User: The target is a peptidase M1 leukotriene A4 hydrolase/aminopeptidase C-terminal domain-containing protein from Mesangiospermae.

Target sequence: MANEFKLGRMPGEDEVADWRGQEWELYLENLPKPIEPSQVVELNSRFRLAESKDYDVKVTFLLLAIASNCKDYLGEVERTLKEVGRKKYLVALYRALVEGNGNEEEKILAKQVFAAARETYHPIVQGGIETILNKHC

Starting nanobody, numbered sequentially like the target: QVQLVESGGGLVQPGGSLRLSCVASGFSIIFYGINWFRQAPGKEREFVAGVSLFGGRAYYADSVKGRFTVSRDDAKNTVYLQMNSLKPEDTGVYYCKRGGLLYTDDLWGQGTQVTVSS

Predicted complex (target, then binder):
Amino acid sequence: MANEFKLGRMPGEDEVADWRGQEWELYLENLPKPIEPSQVVELNSRFRLAESKDYDVKVTFLLLAIASNCKDYLGEVERTLKEVGRKKYLVALYRALVEGNGNEEEKILAKQVFAAARETYHPIVQGGIETILNKHC
Amino acid sequence: QVQLVESGGGLVQPGGSLRLSCVASGFSIIFYGINWFRQAPGKEREFVAGVSLFGGRAYYADSVKGRFTVSRDDAKNTVYLQMNSLKPEDTGVYYCKRGGLLYTDDLWGQGTQVTVSS
Repeated sequence: MANEFKLGRMPGEDEVADWRGQEWELYLENLPKPIEPSQVVELNSRFRLAESKDYDVKVTFLLLAIASNCKDYLGEVERTLKEVGRKKYLVALYRALVEGNGNEEEKILAKQVFAAARETYHPIVQGGIETILNKHC
Repeated sequence: QVQLVESGGGLVQPGGSLRLSCVASGFSIIFYGINWFRQAPGKEREFVAGVSLFGGRAYYADSVKGRFTVSRDDAKNTVYLQMNSLKPEDTGVYYCKRGGLLYTDDLWGQGTQVTVSS
């Protein structure tokens, strides 16, 4: 399945009909990364992953987009960082933005969003994110 | 330096049990998905069991549901696969894999052999 994705094949609608959140997460986590940015966009156009109400799925998709240098979803990444309060999502997204393949735009975004949103985060989470930003920025 | 090392494989009779360990070095498992795969001779690697990065529940291939259990010990940086009620068709090399959600960091262990035979 994941190797076929590099060859331009998407999962079929029949194939995903019974997929729940964890199937989507495992599929996305095991894709050969990076994939082409156009493939990220196609996944979302077919399956609406960036609009999922299941944040485990949504954040996993956004991580894929960041890992694949697909800038189309940086606005949704920013919005998500300002909406969620859970450490697991925040740490994963901030790490992806600053530990990526040296993309300065993403590092700048991470610093700007943290400065704007830090007071909405739990103090323990603030400290964890500060450590990530100071180490990589 | 960054690696996964599996252990705990061996020869066991049908109906027996084994516990596999996957020890990570050079990174913390709490930031990655760590999953188990296996490969029988002449076949492709297949997913066995794992936990997604965010999901918190283990997911199992249908062929192992009810018999295998995945667990983690974050303090020991180790993932486990408890395999019960083993069958000859469970024979193969078992690998752990770190998923590369943060980009190109896919990582496989070297594998450990499990043989279920009389």

Model: All structures and binding effects here come from computation rather than measurement.

User: What does F31E do in the binder's CDR1?

Model: Predicted affinity increases. F31 rests against the target's V91, whereas E31 forms a salt bridge with the target's R95. An acid seems to suit this spot beside a positive charge better than an aromatic ring does. The variant becomes the incumbent, the best design so far.

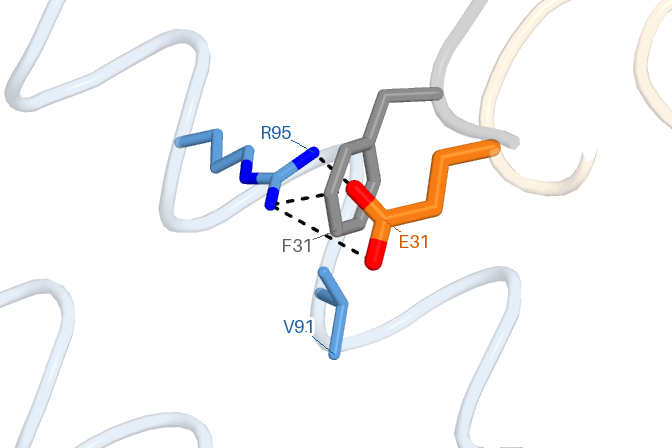
F31E is shown near the target's V91 and R95, with the old side chain gray, the new one orange and target residues blue. Only one of the repeated predictions is pictured each time, with dashes for its possible hydrogen bonds; the text follows the consensus of the predictions, so the two can differ.

User: How about K97N with L101N, both in CDR3?

Model: The pair is far inferior by the score and is dropped. In the incumbent, K97 hydrogen-bonds to the target's N30 and L101 touches the target's L63. The variant has no reliably predicted placement. Shortening the lysine or putting a polar amide against a leucine could each be responsible.

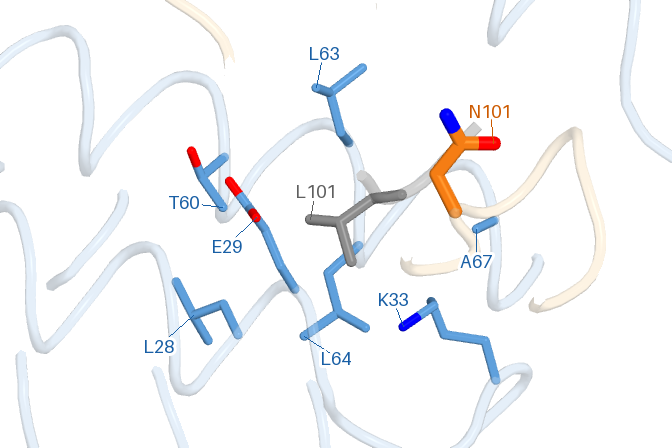
L101N is overlaid on the incumbent's pose, near the target's E29, K33, T60 and L63.

User: And L53G in CDR2, together with L101M?

Model: Predicted affinity decreases sharply, so neither swap stays. The incumbent's L53 backbone hydrogen-bonds to the target's E29, while L101 meets the target's L63. Glycine may loosen CDR2, or methionine may fit poorly, but the variant's binding mode is too uncertain to tell.

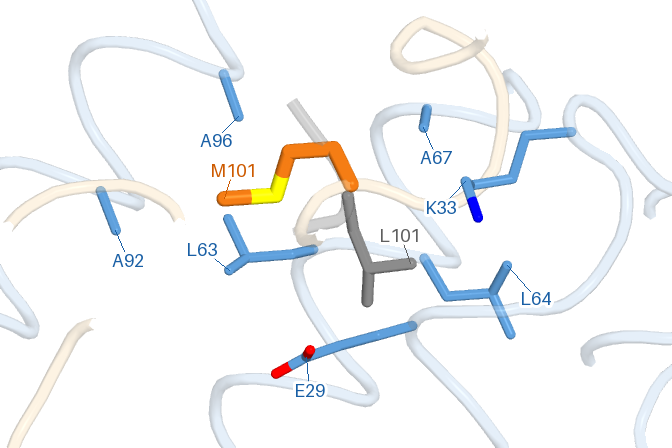
L101M is overlaid on the incumbent's pose, near the target's L63, A67, A92 and A96.

User: What happens with Y103P in CDR3?

Model: This is expected to be a stronger binder, and it becomes the incumbent. Y103 only grazes the target's K33 and E99, while P103 sits against that K33. The binder's D105 and D106 gain salt bridges to the target's R95 and K33 respectively, although E31 loses its own. Proline may hold the loop in a shape that presents those acids well.

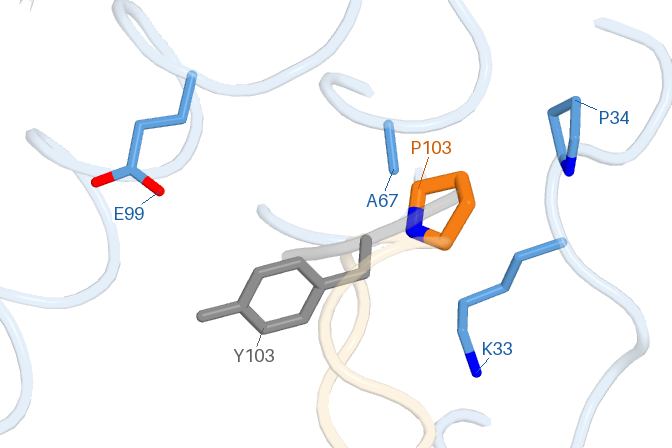
Y103P is shown with the target's K33, P34, A67 and E99.

User: What about R57N in CDR2?

Model: Predicted affinity is essentially unchanged, and the incumbent stands. Both residues make a backbone hydrogen bond with the target's Q22, which suggests that arginine's length and charge add little.

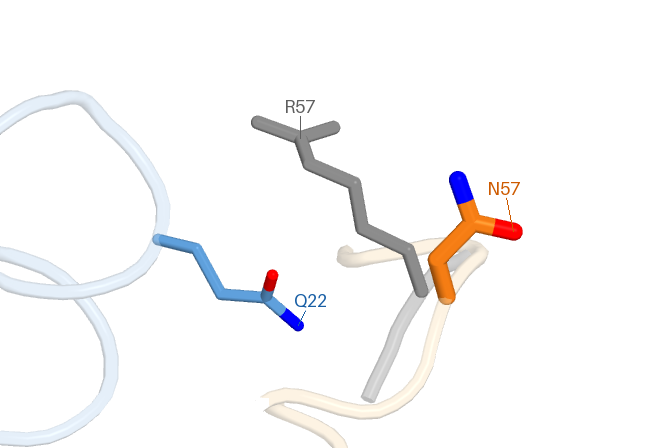
R57N is shown beside the target's Q22.

User: And T104S in CDR3?

Model: It is level by the score and is not kept. Neither threonine nor serine has lasting contact with the target. The binder's G55 loses a backbone hydrogen bond to the target's E25, with no evident cost.

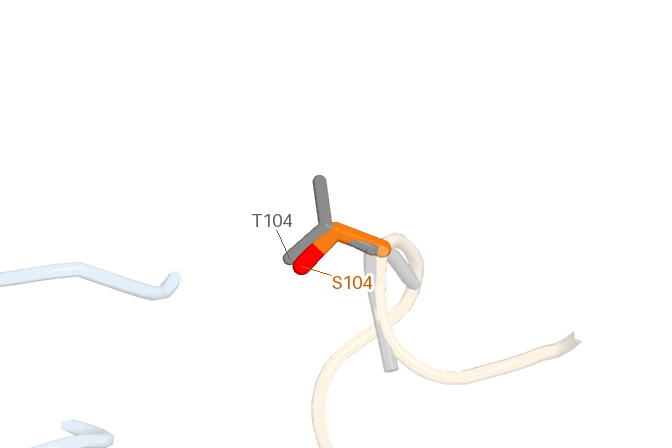
T104S is shown, with no target residue near enough to draw.

User: How do G33S in CDR1 and G99V in CDR3 fare together?

Model: They are superior by the score, and both carry forward. Neither glycine engages the target consistently, but V99 now lies against the target's E29 and S33 brushes it. Filling that space may outweigh the loss of the binder's F54 and G55 backbone bonds to the target's E25, and of L101's contact with the target's L63. The two swaps' shares cannot be separated.

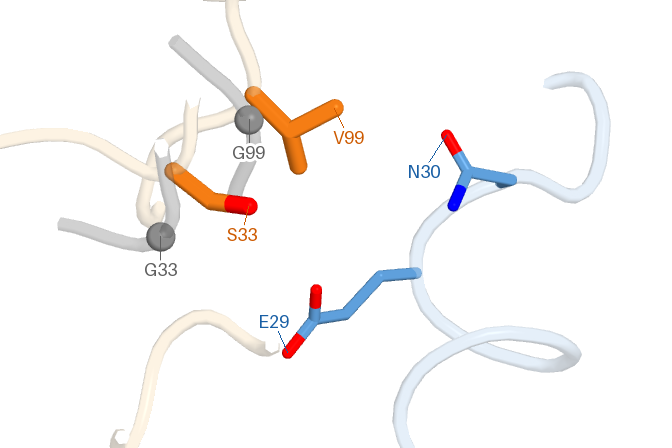
G99V and G33S are shown with the target's E29 and N30.

User: What do S33D, L53E and V99L do?

Model: The result is expected to be a much weaker binder and is discarded. In the incumbent, all three positions adjoin the target's E29, with L53 also bonding to it through the backbone. No dependable pose emerges for the variant. Two new acids beside a glutamate plausibly repel it, though the larger leucine could also crowd the site.

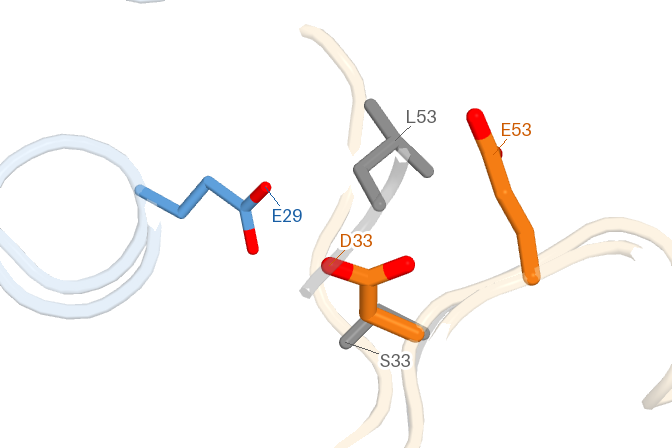
L53E and S33D are overlaid on the incumbent's pose, beside the target's E29.

User: How does S52T do in CDR2?

Model: Predicted affinity decreases, so serine stays. Both residues hydrogen-bond to the target's E25 and lie against E25 and L26. The binder's Y59 loses contact with the target's Q22, but the contacts at position 52 do not explain the decline.

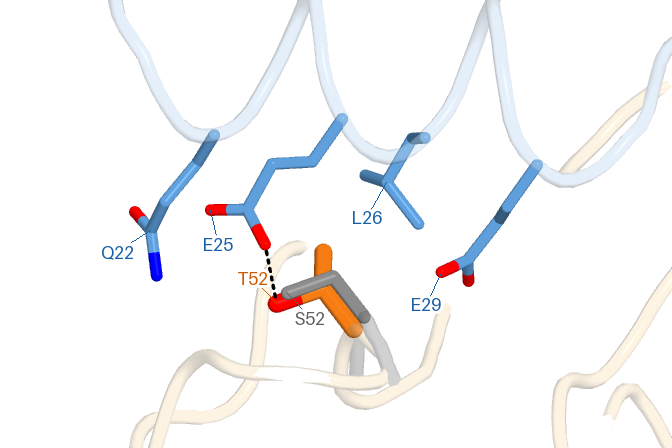
S52T is shown with the target's Q22, E25, L26 and E29.

User: What does R57N do on the current incumbent?

Model: Predicted affinity again holds steady, and the swap is not adopted. R57 has a backbone hydrogen bond with the target's Q22, whereas N57 hardly reaches it, so that bond appears dispensable.

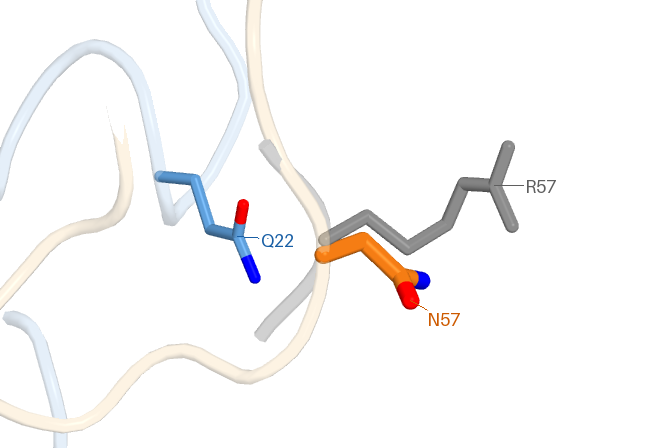
R57N is shown next to the target's Q22.

User: And L53D, R57L and L101A in one step?

Model: This design is far inferior by the score, leaving the incumbent in place. Before the swaps, L53 contacts the target's E29, R57 bonds to its Q22, and L101 leans on its A92 and R95. Afterwards, the complex cannot be modelled with confidence. An acid facing E29 and the loss of leucine's bulk at 101 are both plausible causes.

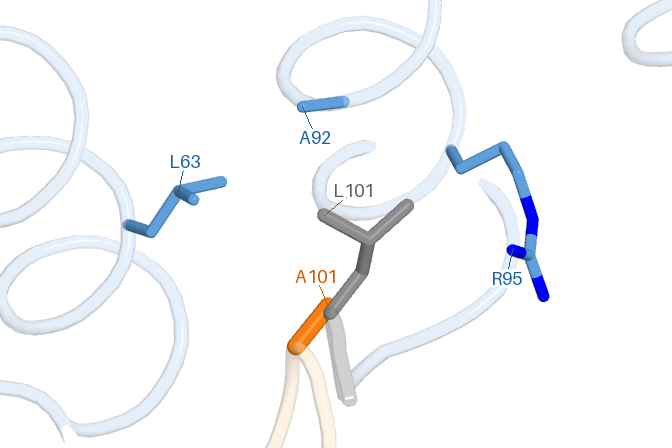
L101A is overlaid on the incumbent's pose, near the target's L63, A92 and R95.

User: What about L102F with P103K in CDR3?

Model: Expect a weaker binder, so both swaps are dropped. L102 touches the target's E99, and F102 extends that to A67, A96 and G100. K103 trades proline's contacts with the target's K33 and A67 for a bond between its backbone and that of K33.

Some hydrogen bonds appear elsewhere, but the binder's D106 loses its salt bridge to the target's K33, and its F37 and L101 lose contacts too. Giving up proline's rigidity, or placing lysine near lysine, may cost more than the ring adds.

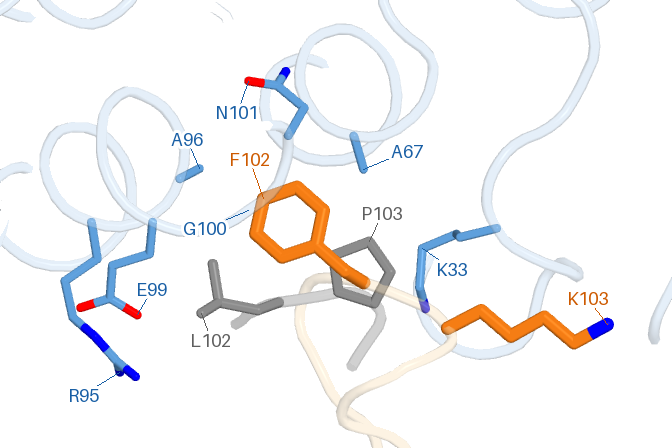
L102F and P103K are shown with the target's K33, A67, A96, E99 and G100.

User: How does S52T fare when paired with D105N in CDR3?

Model: Predicted affinity increases, and the pair enters the incumbent. The binder shifts on the target. T52 stays against the target's E25 and L26 but lacks serine's hydrogen bond. D105 has no stable contact by this stage, while N105 skims the target's E99 and G100.

The binder's E31 regains its salt bridge to the target's R95, Y32 settles against that arginine, and L53's backbone bonds to the target's E25. The binder's F37, F47 and Y59 each lose a contact. Since S52T alone is unfavorable on the same design, D105N seems to make the difference, perhaps by removing a negative charge near the target's E99.

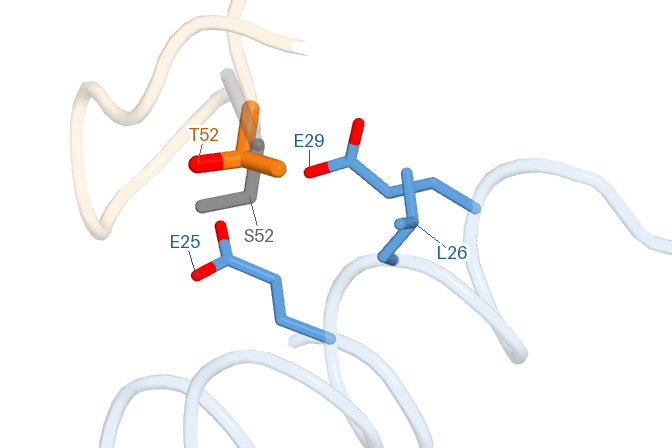
S52T is shown with the target's E25, L26 and E29.

User: What about I30D in CDR1, with G55K and R57N in CDR2?

Model: The trio is superior by the score and carries forward. G55 offers only a backbone bond to the target's E25. K55 keeps it, lies along the target's G21, Q22, E25 and D56, and forms salt bridges with its D54 and D56. Position 30 stays clear of the target, and N57 hydrogen-bonds to the target's Q22 as R57 does.

Elsewhere, the binder's S33 bonds to the target's E29 and E31 meets the target's V91, while F54 loses a backbone bond to the target's K88. Lysine reaching an acidic patch is the likeliest source of the gain, though this step does not isolate it.

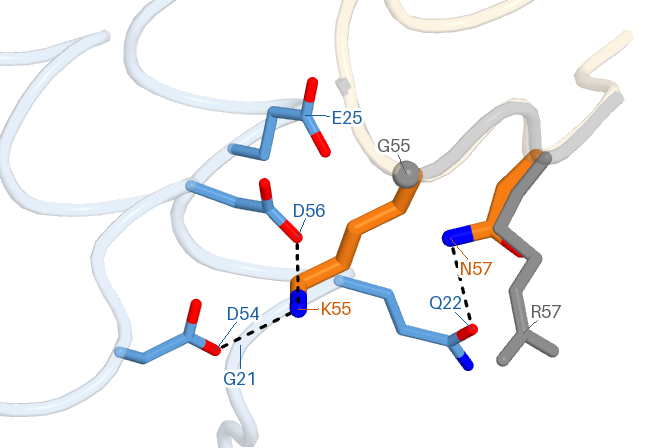
G55K and R57N are shown with the target's G21, Q22, E25, D54 and D56.

User: What does N57L do?

Model: It is expected to bind about equally well, so asparagine stays. Leucine keeps the contact with the target's Q22 but loses the hydrogen bond, and the binder's T52 picks up the target's E29. The position appears to accept polar and nonpolar side chains alike.

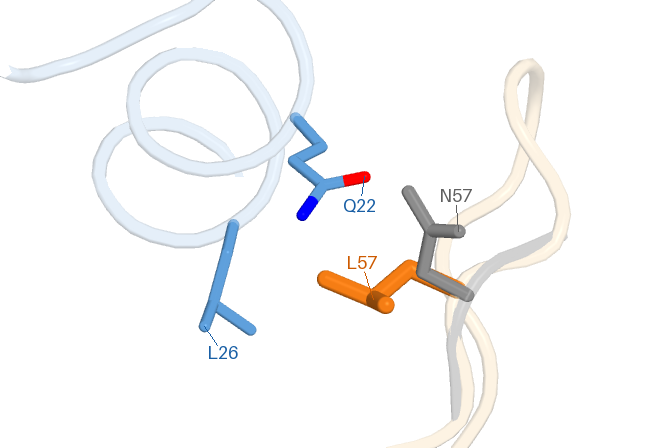
N57L is shown with the target's Q22 and L26.

User: And N57P?

Model: Predicted affinity decreases steeply, and the swap is rejected. Proline also touches the target's Q22 without asparagine's hydrogen bond. Leucine does the same at no cost, so the contacts do not account for the drop. Proline's constrained backbone and missing amide hydrogen may disturb CDR2.

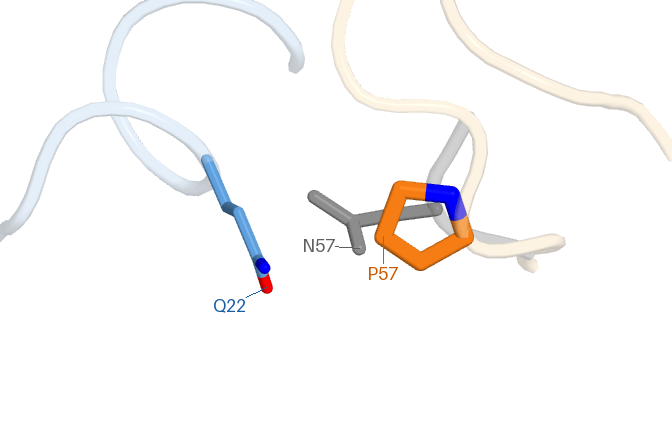
N57P is shown beside the target's Q22.

User: How about E31D with Y32R in CDR1?

Model: The pair roughly ties by the score and is not kept. The shorter D31 still touches the target's V91 but loses the salt bridge to its R95. R32 stays against R95, replacing tyrosine's hydrogen bond with a nearby like charge, and the binder's S33 loses its bond to the target's E29. A new salt bridge from the binder's D30 to the target's K87 may offset these losses.

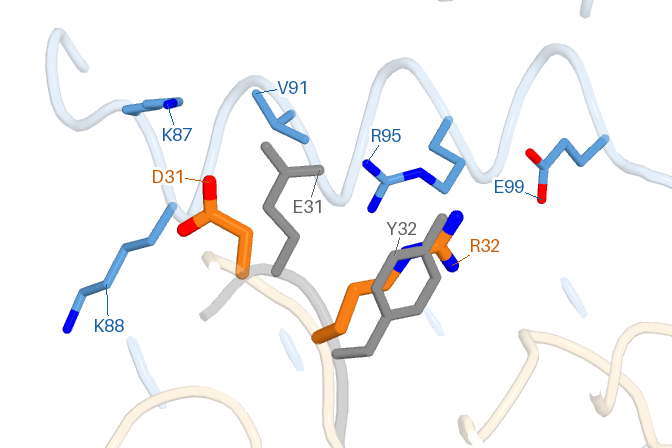
E31D and Y32R are shown with the target's K87, K88, V91, R95 and E99.

User: Which design is best overall?

Model: The incumbent carrying I30D, F31E, G33S, S52T, G55K, R57N, G99V, Y103P and D105N. It is expected to be a much stronger binder than the starting nanobody, and its interface is confidently predicted.

Its sequence is: QVQLVESGGGLVQPGGSLRLSCVASGFSIDEYSINWFRQAPGKEREFVAGVTLFKGNAYYADSVKGRFTVSRDDAKNTVYLQMNSLKPEDTGVYYCKRVGLLPTNDLWGQGTQVTVSS

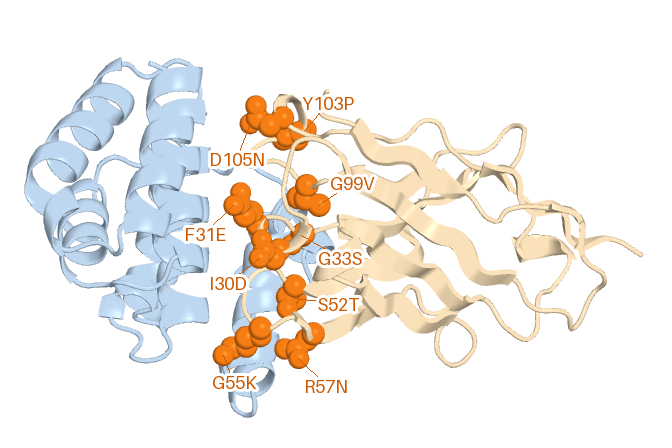
The whole final complex is shown with the target pale blue, the binder pale orange and side chains that differ from the start as orange spheres.

User: What does this target want from a binder?

Model: The predictions favor hydrophobic contacts across its helices, bordered by complementary charges. In CDR2, aromatic F54 covers the target's V59, L63, Y89 and A92, although no swap tests it. Positive K55 reaches the target's D54 and D56, T52 rests on its E25 and L26, and L53's backbone bonds to its E25 and E29. The binder's Y59 meets the target's L26 and N30.

In CDR1, the favored design sets acidic E31 and aromatic Y32 against the target's R95, with small, polar S33 bonding to its E29. In CDR3, leucines at 101 and 102 supply nonpolar contact around the target's A67, with proline favored at 103 and neutral asparagine at 105 alongside T52.

The predictions argue against proline at binder position 57, which otherwise tolerates varied side chains. They also discourage acids facing the target's E29 and replacing the binder's L53 or L101, though those warnings rest on combined swaps.